# Mutating a nanobody against an acetyltransferase

The target is L-methionine sulfoximine/L-methionine sulfone acetyltransferase.

Target sequence: MSYEIRDALHTDVPGILDIYNDAVLNTTAIWNETPVDLDNRQAWFEARAQQGYPILVAVDETGVLGYASFGDWRPFEGFRLTVEHSVYVRSDQRGKGLGPVLMAALVERARGCGKHVMVAAIERGNAASVRLHERLGFVVTGQMPQVGVKFGRWLDLTFMQLVLNPGAEPT

Starting nanobody, numbered sequentially along the chain: QLQLVESGGGLVQAGGSMRLSCAASGFRSDTPMGWHRQAPGKQRELVAKISGGRTFYDDSVKGRFTISRDNTKNTVYLQMNSLKVEDTAVYYCAAYHYSYLVDAVYWGQGTQVTVSS

The predicted pose of the binder on its target:
């Protein structure tokens, strides 16, 4: 079995939507419990395209196996060089090394866009995501216990960051 | 300050036209933007969105309303033509932030549009 890593096309958005809604309904990766419709993810796709921010997909004959993307950490001018990101893998494809491949490619794309910092916001219980980010050079920069709620329980937040171009002056 | 300030509302006769403006102080000029409206006793509903070169319109306004953006002024416009009494509502400017933990919408204070018969 082989798969391709490439930039997402408009026709990938339905597959992305399915992965996103699985995360909404069944995981703590997204701290909302209400799934979204196709128009929502199409608007997200267009917003990323407008900003020149890539969406990377892993695809095969079954469709989208996973995706990774980044966007502004906060929509203020002072944060223009800082992005947040996520990687999602279709539930039947987890544990097969897709996450690290997608994230490594995404980090290089963020560097190519001239970004200075990538921020990950990870639910504390997700040790696999923390380890993945550590292997890529991210370091833990904050712990915020009990700041979220999902599935009737408190969620703790771990912030990790990577400085993409150490020593560079802001532009 | 991060602010959305609507202007241009008021009273207009049915069949008339009106243009709303939204100044998006503090937001990046490529932030996705939109207009929503809320009629008395109704829920807030999407009217139009603009993100890049792509626009979206609710079916009730398609062909009559046009959303546009002037990036040099960081301002979003809603041109409303062929106005109907059912277009009467408070119109809210929106800026959309697609976060990976939770998406957020920033709202203006709203501007009243009243269409009289």
């Amino acid at each position: 079995m082989s798969y391709e890593i490439r930039d997402a096309l408009h026709t990938d958005v339905p597959g992305i939507l399915d992965i996103y809604n699985d995360a909404v309904l069944n995981t703590t990766a997204i701290w909302n419990e209400t799934p979204v419709d196709l128009d929502n993810r199409q608007a997200w796709f267009e917003a990323r395209a407008q900003q020149g921010y890539p969406i990377l997909v892993a695809v095969d004959e079954t469709g989208v196996l996973g995706y990774a993307s980044f966007g502004d950490w906060r929509p203020f001018e002072g944060f223009r060089l800082t992005v947040e990101h996520s990687v999602y893998v279709r539930s039947d494809q987890r544990g097969k090394g897709l996450g690290p491949v997608l994230m490594a490619a995404l980090v290089e794309r963020a560097r190519g866009c001239g970004k200075h910092v990538m921020v990950a916001a990870i639910e504390r219980g997700n040790a696999a995501s923390v380890r993945l980010h550590e292997r890529l050079g991210f370091v833990v920069t904050g712990q915020m216990p009990q700041v979220g709620v999902k599935f009737g329980r408190w969620l703790d937040l771990t912030f990790m960051q990577l400085v993409l171009n150490p020593g560079a002056e802001p532009t | 300050q991060l602010q959305l300030v609507e202007s241009g509302g008021g009273l207009v006769q049915a069949g008339g036209s009106m243009r709303l403006s939204c100044a998006a102080s503090g937001f990046r000029s490529d932030t996705p933007m939109g207009w929503h409206r809320q009629a008395p006793g109704k829920q807030r509903e999407l009217v139009a969105k603009i993100s890049g070169g792509r626009t979206f319109y609710d079916d009730s306004v398609k062909g009559r309303f046009t959303i546009s953006r002037d990036n040099t002024k960081n301002t979003v416009y809603l041109q409303m033509n062929s106005l109907k009494v059912e277009d009467t509502a408070v119109y809210y400017c929106a800026a959309y932030h697609y976060s990976y933990l939770v998406d957020a919408v920033y709202w203006g204070q709203g501007t009243q549009v009243t269409v009289s018969s």

Every structure and outcome here is a computed prediction, not a laboratory measurement.

## Round 1: P32S and Y100P

The binder's Pro32, in CDR1, rests on target Ala47. Its Tyr100, in CDR3, hydrogen-bonds to target Arg48 and Ser69 and lies against Phe70 and the Glu84–Ser86 strand. Which way does predicted binding move with P32S and Y100P?

Result: Downward, so the starting design remains the incumbent. Ser32 only grazes target Pro75, Pro100 loses both side-chain hydrogen bonds, and the nanobody docks differently. Either mutation could be responsible.

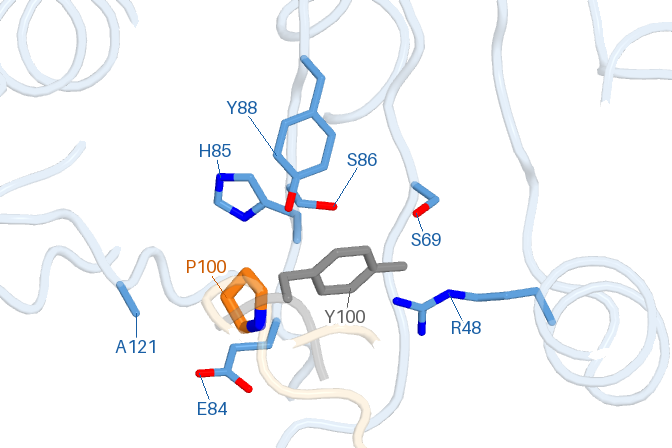
Y100P, with the old side chain gray, the new one orange, and target residues including Arg48, Glu84 and Ser86 blue. In every panel, a dashed line is a polar contact in that particular model; some don't hold up in repeat predictions, and the text doesn't count them.

## Round 2: Y100E

Tyr100, between target Arg48 and that strand, now becomes glutamate. Is this variant predicted to bind more strongly?

Result: Yes, and it becomes the incumbent. Glu100 forms a salt bridge with target Arg48 and hydrogen-bonds to Ser69 and Ser86. A carboxylate probably suits this arginine and these hydroxyls better than a phenol does.

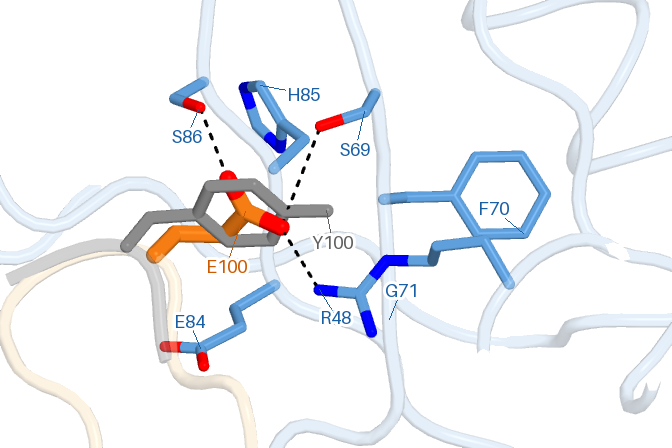
Y100E among target Arg48, Ser69, Glu84 and Ser86.

## Round 3: V102G

Val102, in CDR3, only brushes target Asn32. Would V102G be worth keeping?

Result: Yes, predicted binding improves, and it joins Y100E in the incumbent. Gly102 merely skims target Ile30 and Asn32, but binder Leu101 now reaches target Ala121. Glycine's flexibility may let the loop settle more snugly.

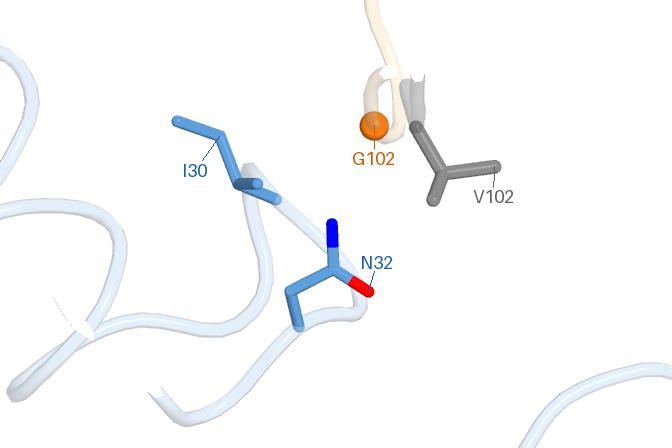
V102G beside target Ile30 and Asn32.

## Round 4: Y106V

Tyr106, in CDR3, leans on Pro75 and Phe76 in a target loop. Is the Y106V variant predicted to be a poorer binder than the incumbent?

Result: Yes, far poorer. Val106 makes no lasting contact, and binder Gly26 and Phe27 also let go of that loop. The tyrosine ring may both touch the target and brace CDR1.

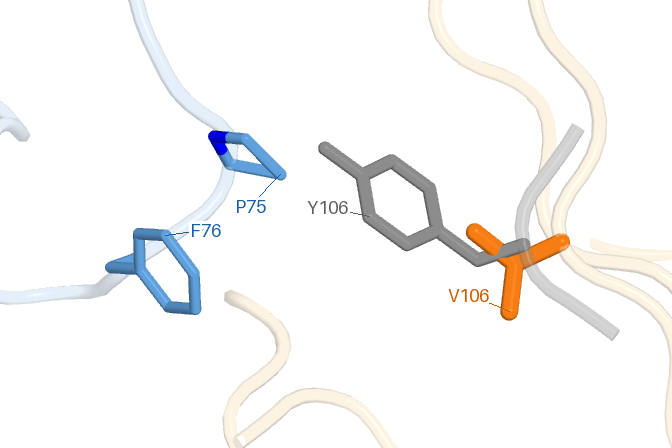
Y106V beside target Pro75 and Phe76.

## Round 5: R28S

Arg28, in CDR1, forms a salt bridge with target Asp72, hydrogen-bonds to Tyr53, and lies along Pro75, Phe76 and Arg80. Does R28S help or hurt predicted binding?

Result: It hurts greatly. Only a backbone hydrogen bond to target Pro75 survives. Serine presumably lacks the reach and charge this surface favors.

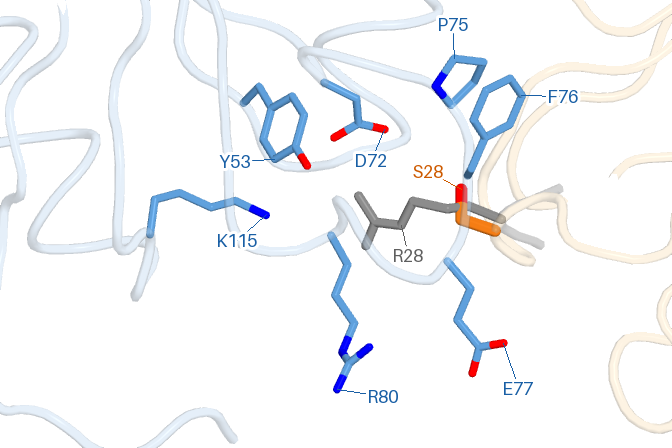
R28S with target Tyr53, Asp72, Pro75 and Arg80.

## Round 6: Y98W

Tyr98, in CDR3, covers Ala43, Trp44 and Ala47 on a target helix, while its backbone hydrogen-bonds to Arg48. Where does predicted binding go with Y98W?

Result: Downward. Trp98 keeps these contacts except the one with target Ala47. The larger ring may fit the helix less neatly.

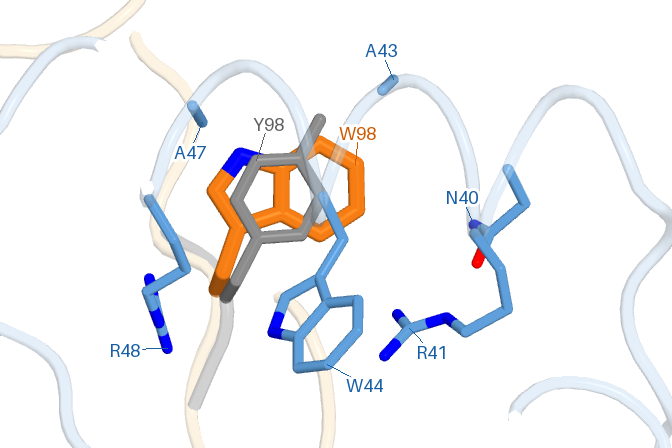
Y98W against target Ala43, Trp44 and Ala47.

## Round 7: D30T and Y98D

Asp30, in CDR1, touches target Gln51 and sits near the similarly charged Asp72. Binder Tyr98 covers the helix. Is the D30T, Y98D variant predicted to bind more strongly?

Result: No, it appears weaker. Thr30 makes little contact, and Asp98 trades ring packing for a salt bridge to target Arg41 and a hydrogen bond to Trp44. That trade may be costly, but this round cannot separate the mutations.

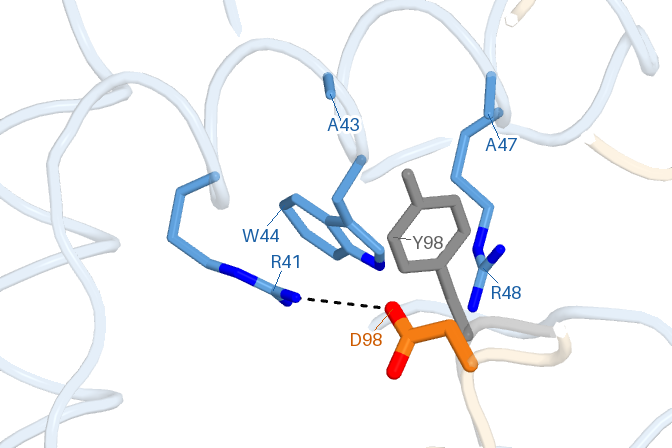
Y98D near target Arg41 and Trp44.

## Round 8: L101G

Leu101, in CDR3, nestles among target Trp31, Ala121 and Leu157. Would L101G be worth adopting?

Result: No, predicted binding declines. Gly101 preserves a backbone hydrogen bond to target Trp31 but leaves this hydrophobic patch unfilled, the likely source of the loss.

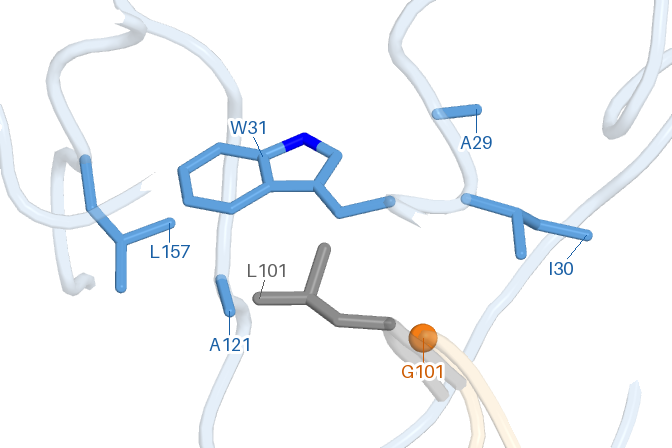
L101G among target Trp31, Ala121 and Leu157.

## Round 9: P32A

Pro32, resting on target Ala47, now changes alone. Is the P32A variant expected to bind less well than the incumbent?

Result: Yes, it is poorer. Ala32 has no stable contact with the target. Proline may supply both a small nonpolar surface and a constraint on CDR1's shape.

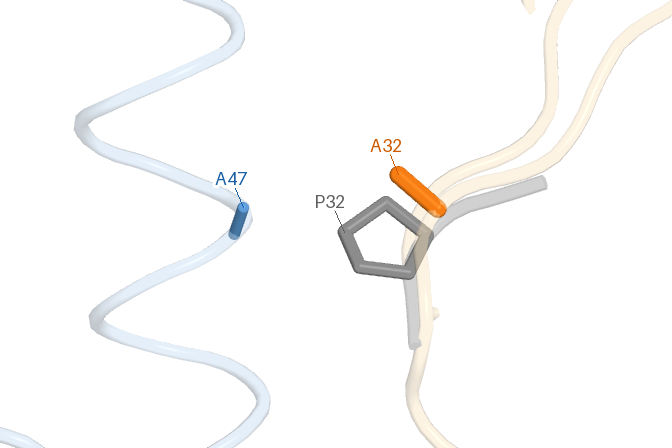
P32A beside target Ala47.

## Round 10: Y98D

Tyr98, spanning target Ala43, Trp44 and Ala47, becomes aspartate with no accompanying mutation. Does this help or hurt in the prediction?

Result: It hurts badly. Asp98 contacts target Trp44 and forms a salt bridge with Arg48, but leaves both alanines. Charge pairing apparently cannot replace the ring. The milder loss in round 7 suggests that D30T cushions this mutation.

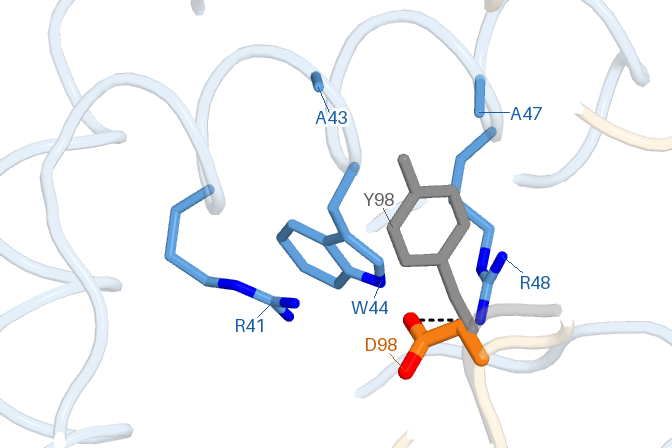
Y98D with target Ala43, Trp44, Ala47 and Arg48.

## Round 11: Y98F

Y98F removes only the hydroxyl from the ring lying on the target helix. In which direction does modelled binding move?

Result: Downward. Phe98 retains tyrosine's contacts, so these do not explain the decline. Binder Gly26, Phe27 and Arg28 lose some interactions, hinting at an indirect effect.

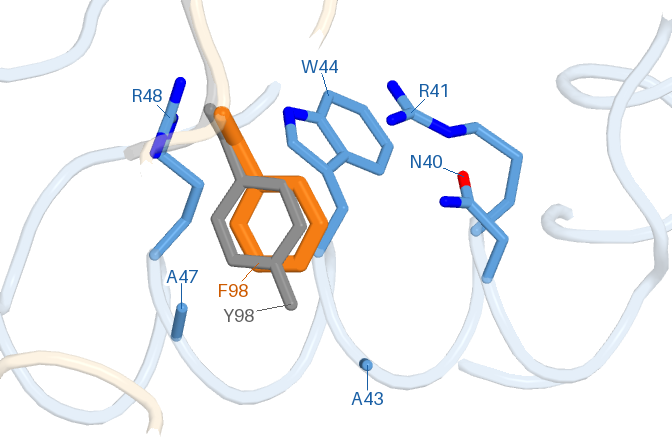
Y98F against target Ala43, Trp44 and Ala47.

## Round 12: F27M and Y106F

Phe27, in CDR1, and Tyr106 both press against target Pro75 and Phe76. Are F27M and Y106F together predicted to strengthen binding?

Result: No, they appear to weaken it. Both new residues only graze target Pro75, and binder Arg28 loses target Phe76. The aromatic cluster seems to loosen, though neither mutation can be singled out.

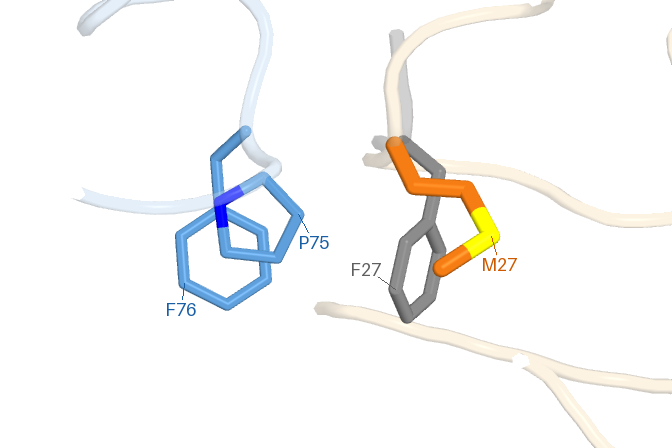
F27M beside target Pro75 and Phe76.

## Round 13: H97A

His97, in CDR3, hydrogen-bonds to the backbone of target Trp73 and rests against Arg74 and Pro75. Would H97A be worth keeping?

Result: No, predicted binding falls sharply. Ala97 holds none of these contacts, probably because a methyl group can neither reach the loop nor hydrogen-bond to it.

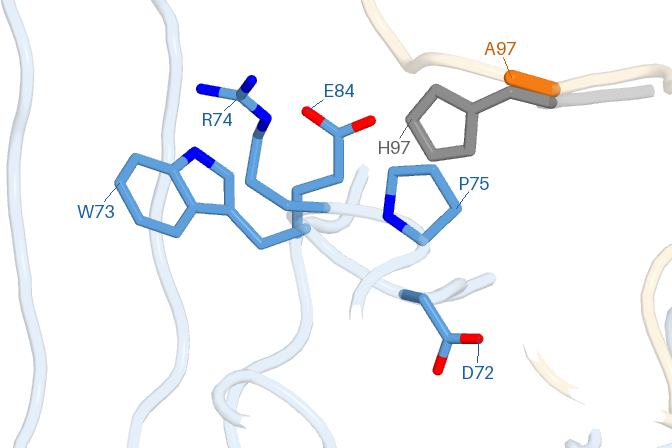
H97A with target Trp73, Arg74 and Pro75.

## Round 14: R28Y and E100W

Binder Arg28 pairs with target Asp72, and binder Glu100 with target Arg48. With R28Y and E100W, is the variant predicted to be a poorer binder?

Result: Yes, poorer. Tyr28 lies against target Arg80, and Trp100 against target Glu84, Ala121 and Leu157. The new packing seemingly fails to repay the lost salt bridges, though each mutation's share is unknown.

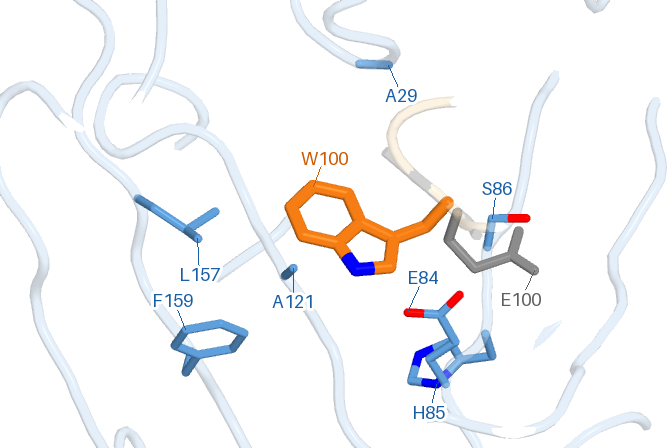
E100W among target Glu84, Ala121 and Leu157.

## Round 15: Y106L

Tyr106, on target Pro75 and Phe76, now becomes leucine, which is longer than valine. Does Y106L help or hurt computed binding?

Result: It hurts greatly. Like valine, Leu106 finds no lasting contact, and binder Gly26 and Phe27 disengage. Hydrophobicity alone seems insufficient without the ring's reach and flat face.

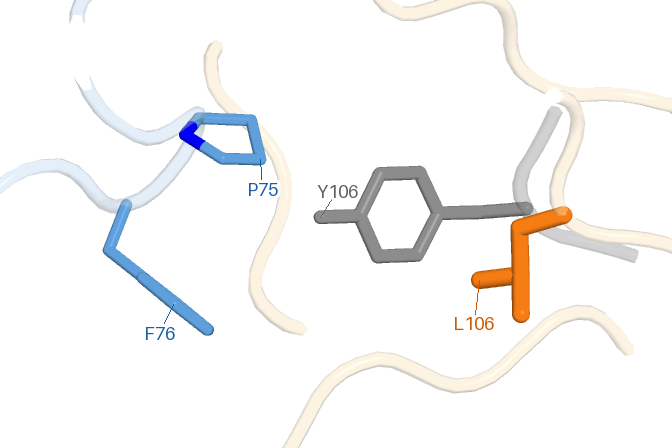
Y106L beside target Pro75 and Phe76.

## Round 16: F27V

Binder Phe27, also on target Pro75 and Phe76, changes alone. Which way does F27V move predicted binding?

Result: Downward. Val27 scarcely reaches target Pro75, and binder Arg28 loses its contacts with target Tyr53 and Phe76. The short, branched side chain may support its neighbor less well.

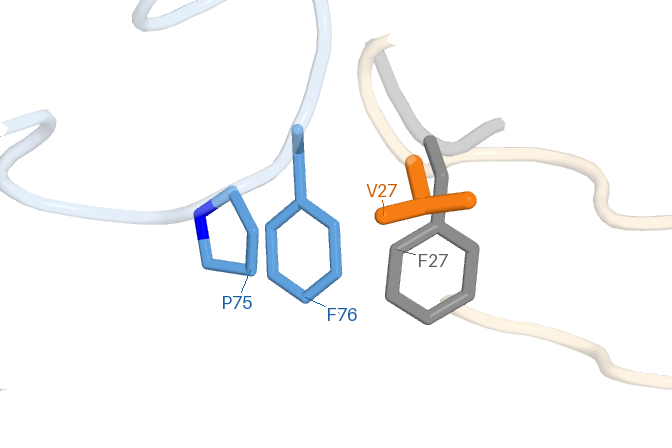
F27V beside target Pro75 and Phe76.

## Round 17: Y98N

Y98N puts a small, neutral amide where tyrosine covers target Ala43, Trp44 and Ala47. Is this variant expected to bind more strongly?

Result: No, it appears much weaker. Asn98 touches only target Trp44. Since asparagine and aspartate both fare badly, the missing ring is a likelier cause than charge.

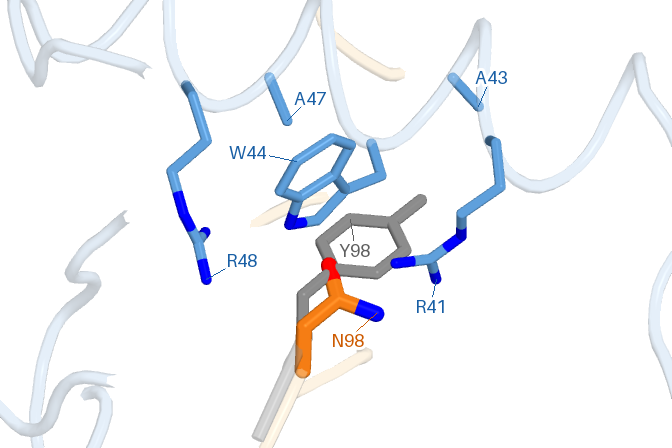
Y98N against target Ala43, Trp44 and Ala47.

## Round 18: D30F and S51A

Binder Asp30 touches target Gln51, near Asp72. Binder Ser51, in CDR2, brushes target Glu46, Ala47 and Gln50. Would D30F and S51A be worth adopting?

Result: Yes, predicted binding improves, and this variant becomes the incumbent. Phe30 rests on target Gln50 and Ala51 on target Ala43. Binder Arg28 gains a salt bridge to target Glu77, although binder Gly26 and Phe27 disengage. Added helix packing and relief of charge repulsion could both contribute, and neither mutation is tested alone.

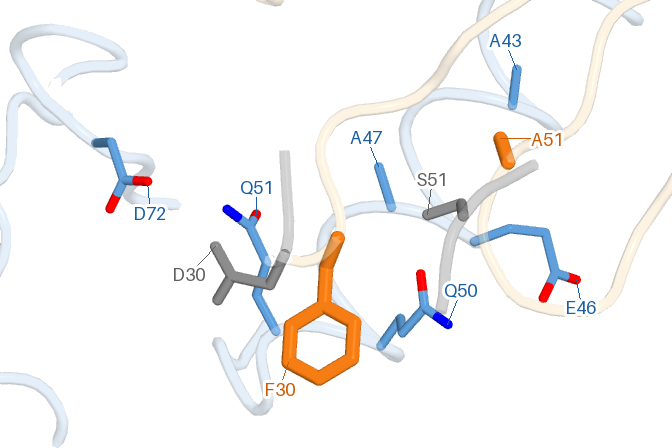
D30F and S51A with target Ala43, Gln50, Gln51 and Asp72.

## What does this target want from a binder?

The best design overall carries D30F, S51A, Y100E and V102G. It is predicted to bind far better than the start, with a confidently modelled interface.

Its sequence: QLQLVESGGGLVQAGGSMRLSCAASGFRSFTPMGWHRQAPGKQRELVAKIAGGRTFYDDSVKGRFTISRDNTKNTVYLQMNSLKVEDTAVYYCAAYHYSELGDAVYWGQGTQVTVSS

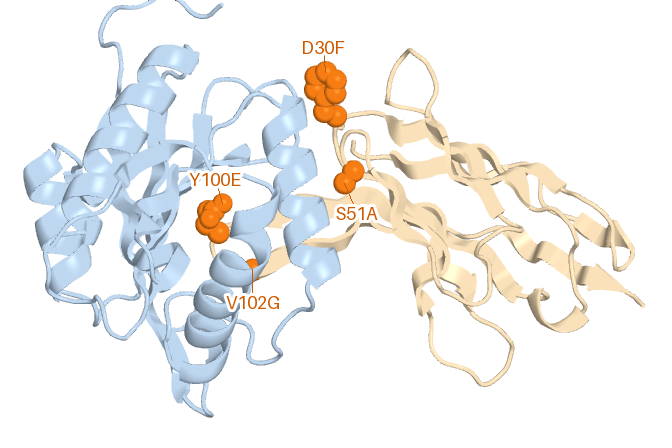
The whole final complex, with the target pale blue, the binder pale orange, and side chains that differ from the start as orange spheres.

Along the target's Asp72–Arg80 stretch, the predictions favor a long, positive arginine at binder position 28, histidine at 97 and tyrosine at 106. Phenylalanine is preferred to valine at 27, although its direct contacts are absent from the best design.

On the target helix bearing Ala43 and Ala47, they favor tyrosine at binder position 98, even over other aromatics, along with proline at 32 and the nonpolar pair Phe30 and Ala51.

Elsewhere in CDR3, they favor hydrophobic leucine at 101, flexible glycine at 102 and glutamate at 100. That glutamate still lies against the target's Glu84–Ser86 strand in the best design, though its salt bridge to Arg48 is no longer seen.

The predictions argue most strongly against shortening the binder's Arg28 or His97, putting small polar residues at 98, or using aliphatic ones at 106.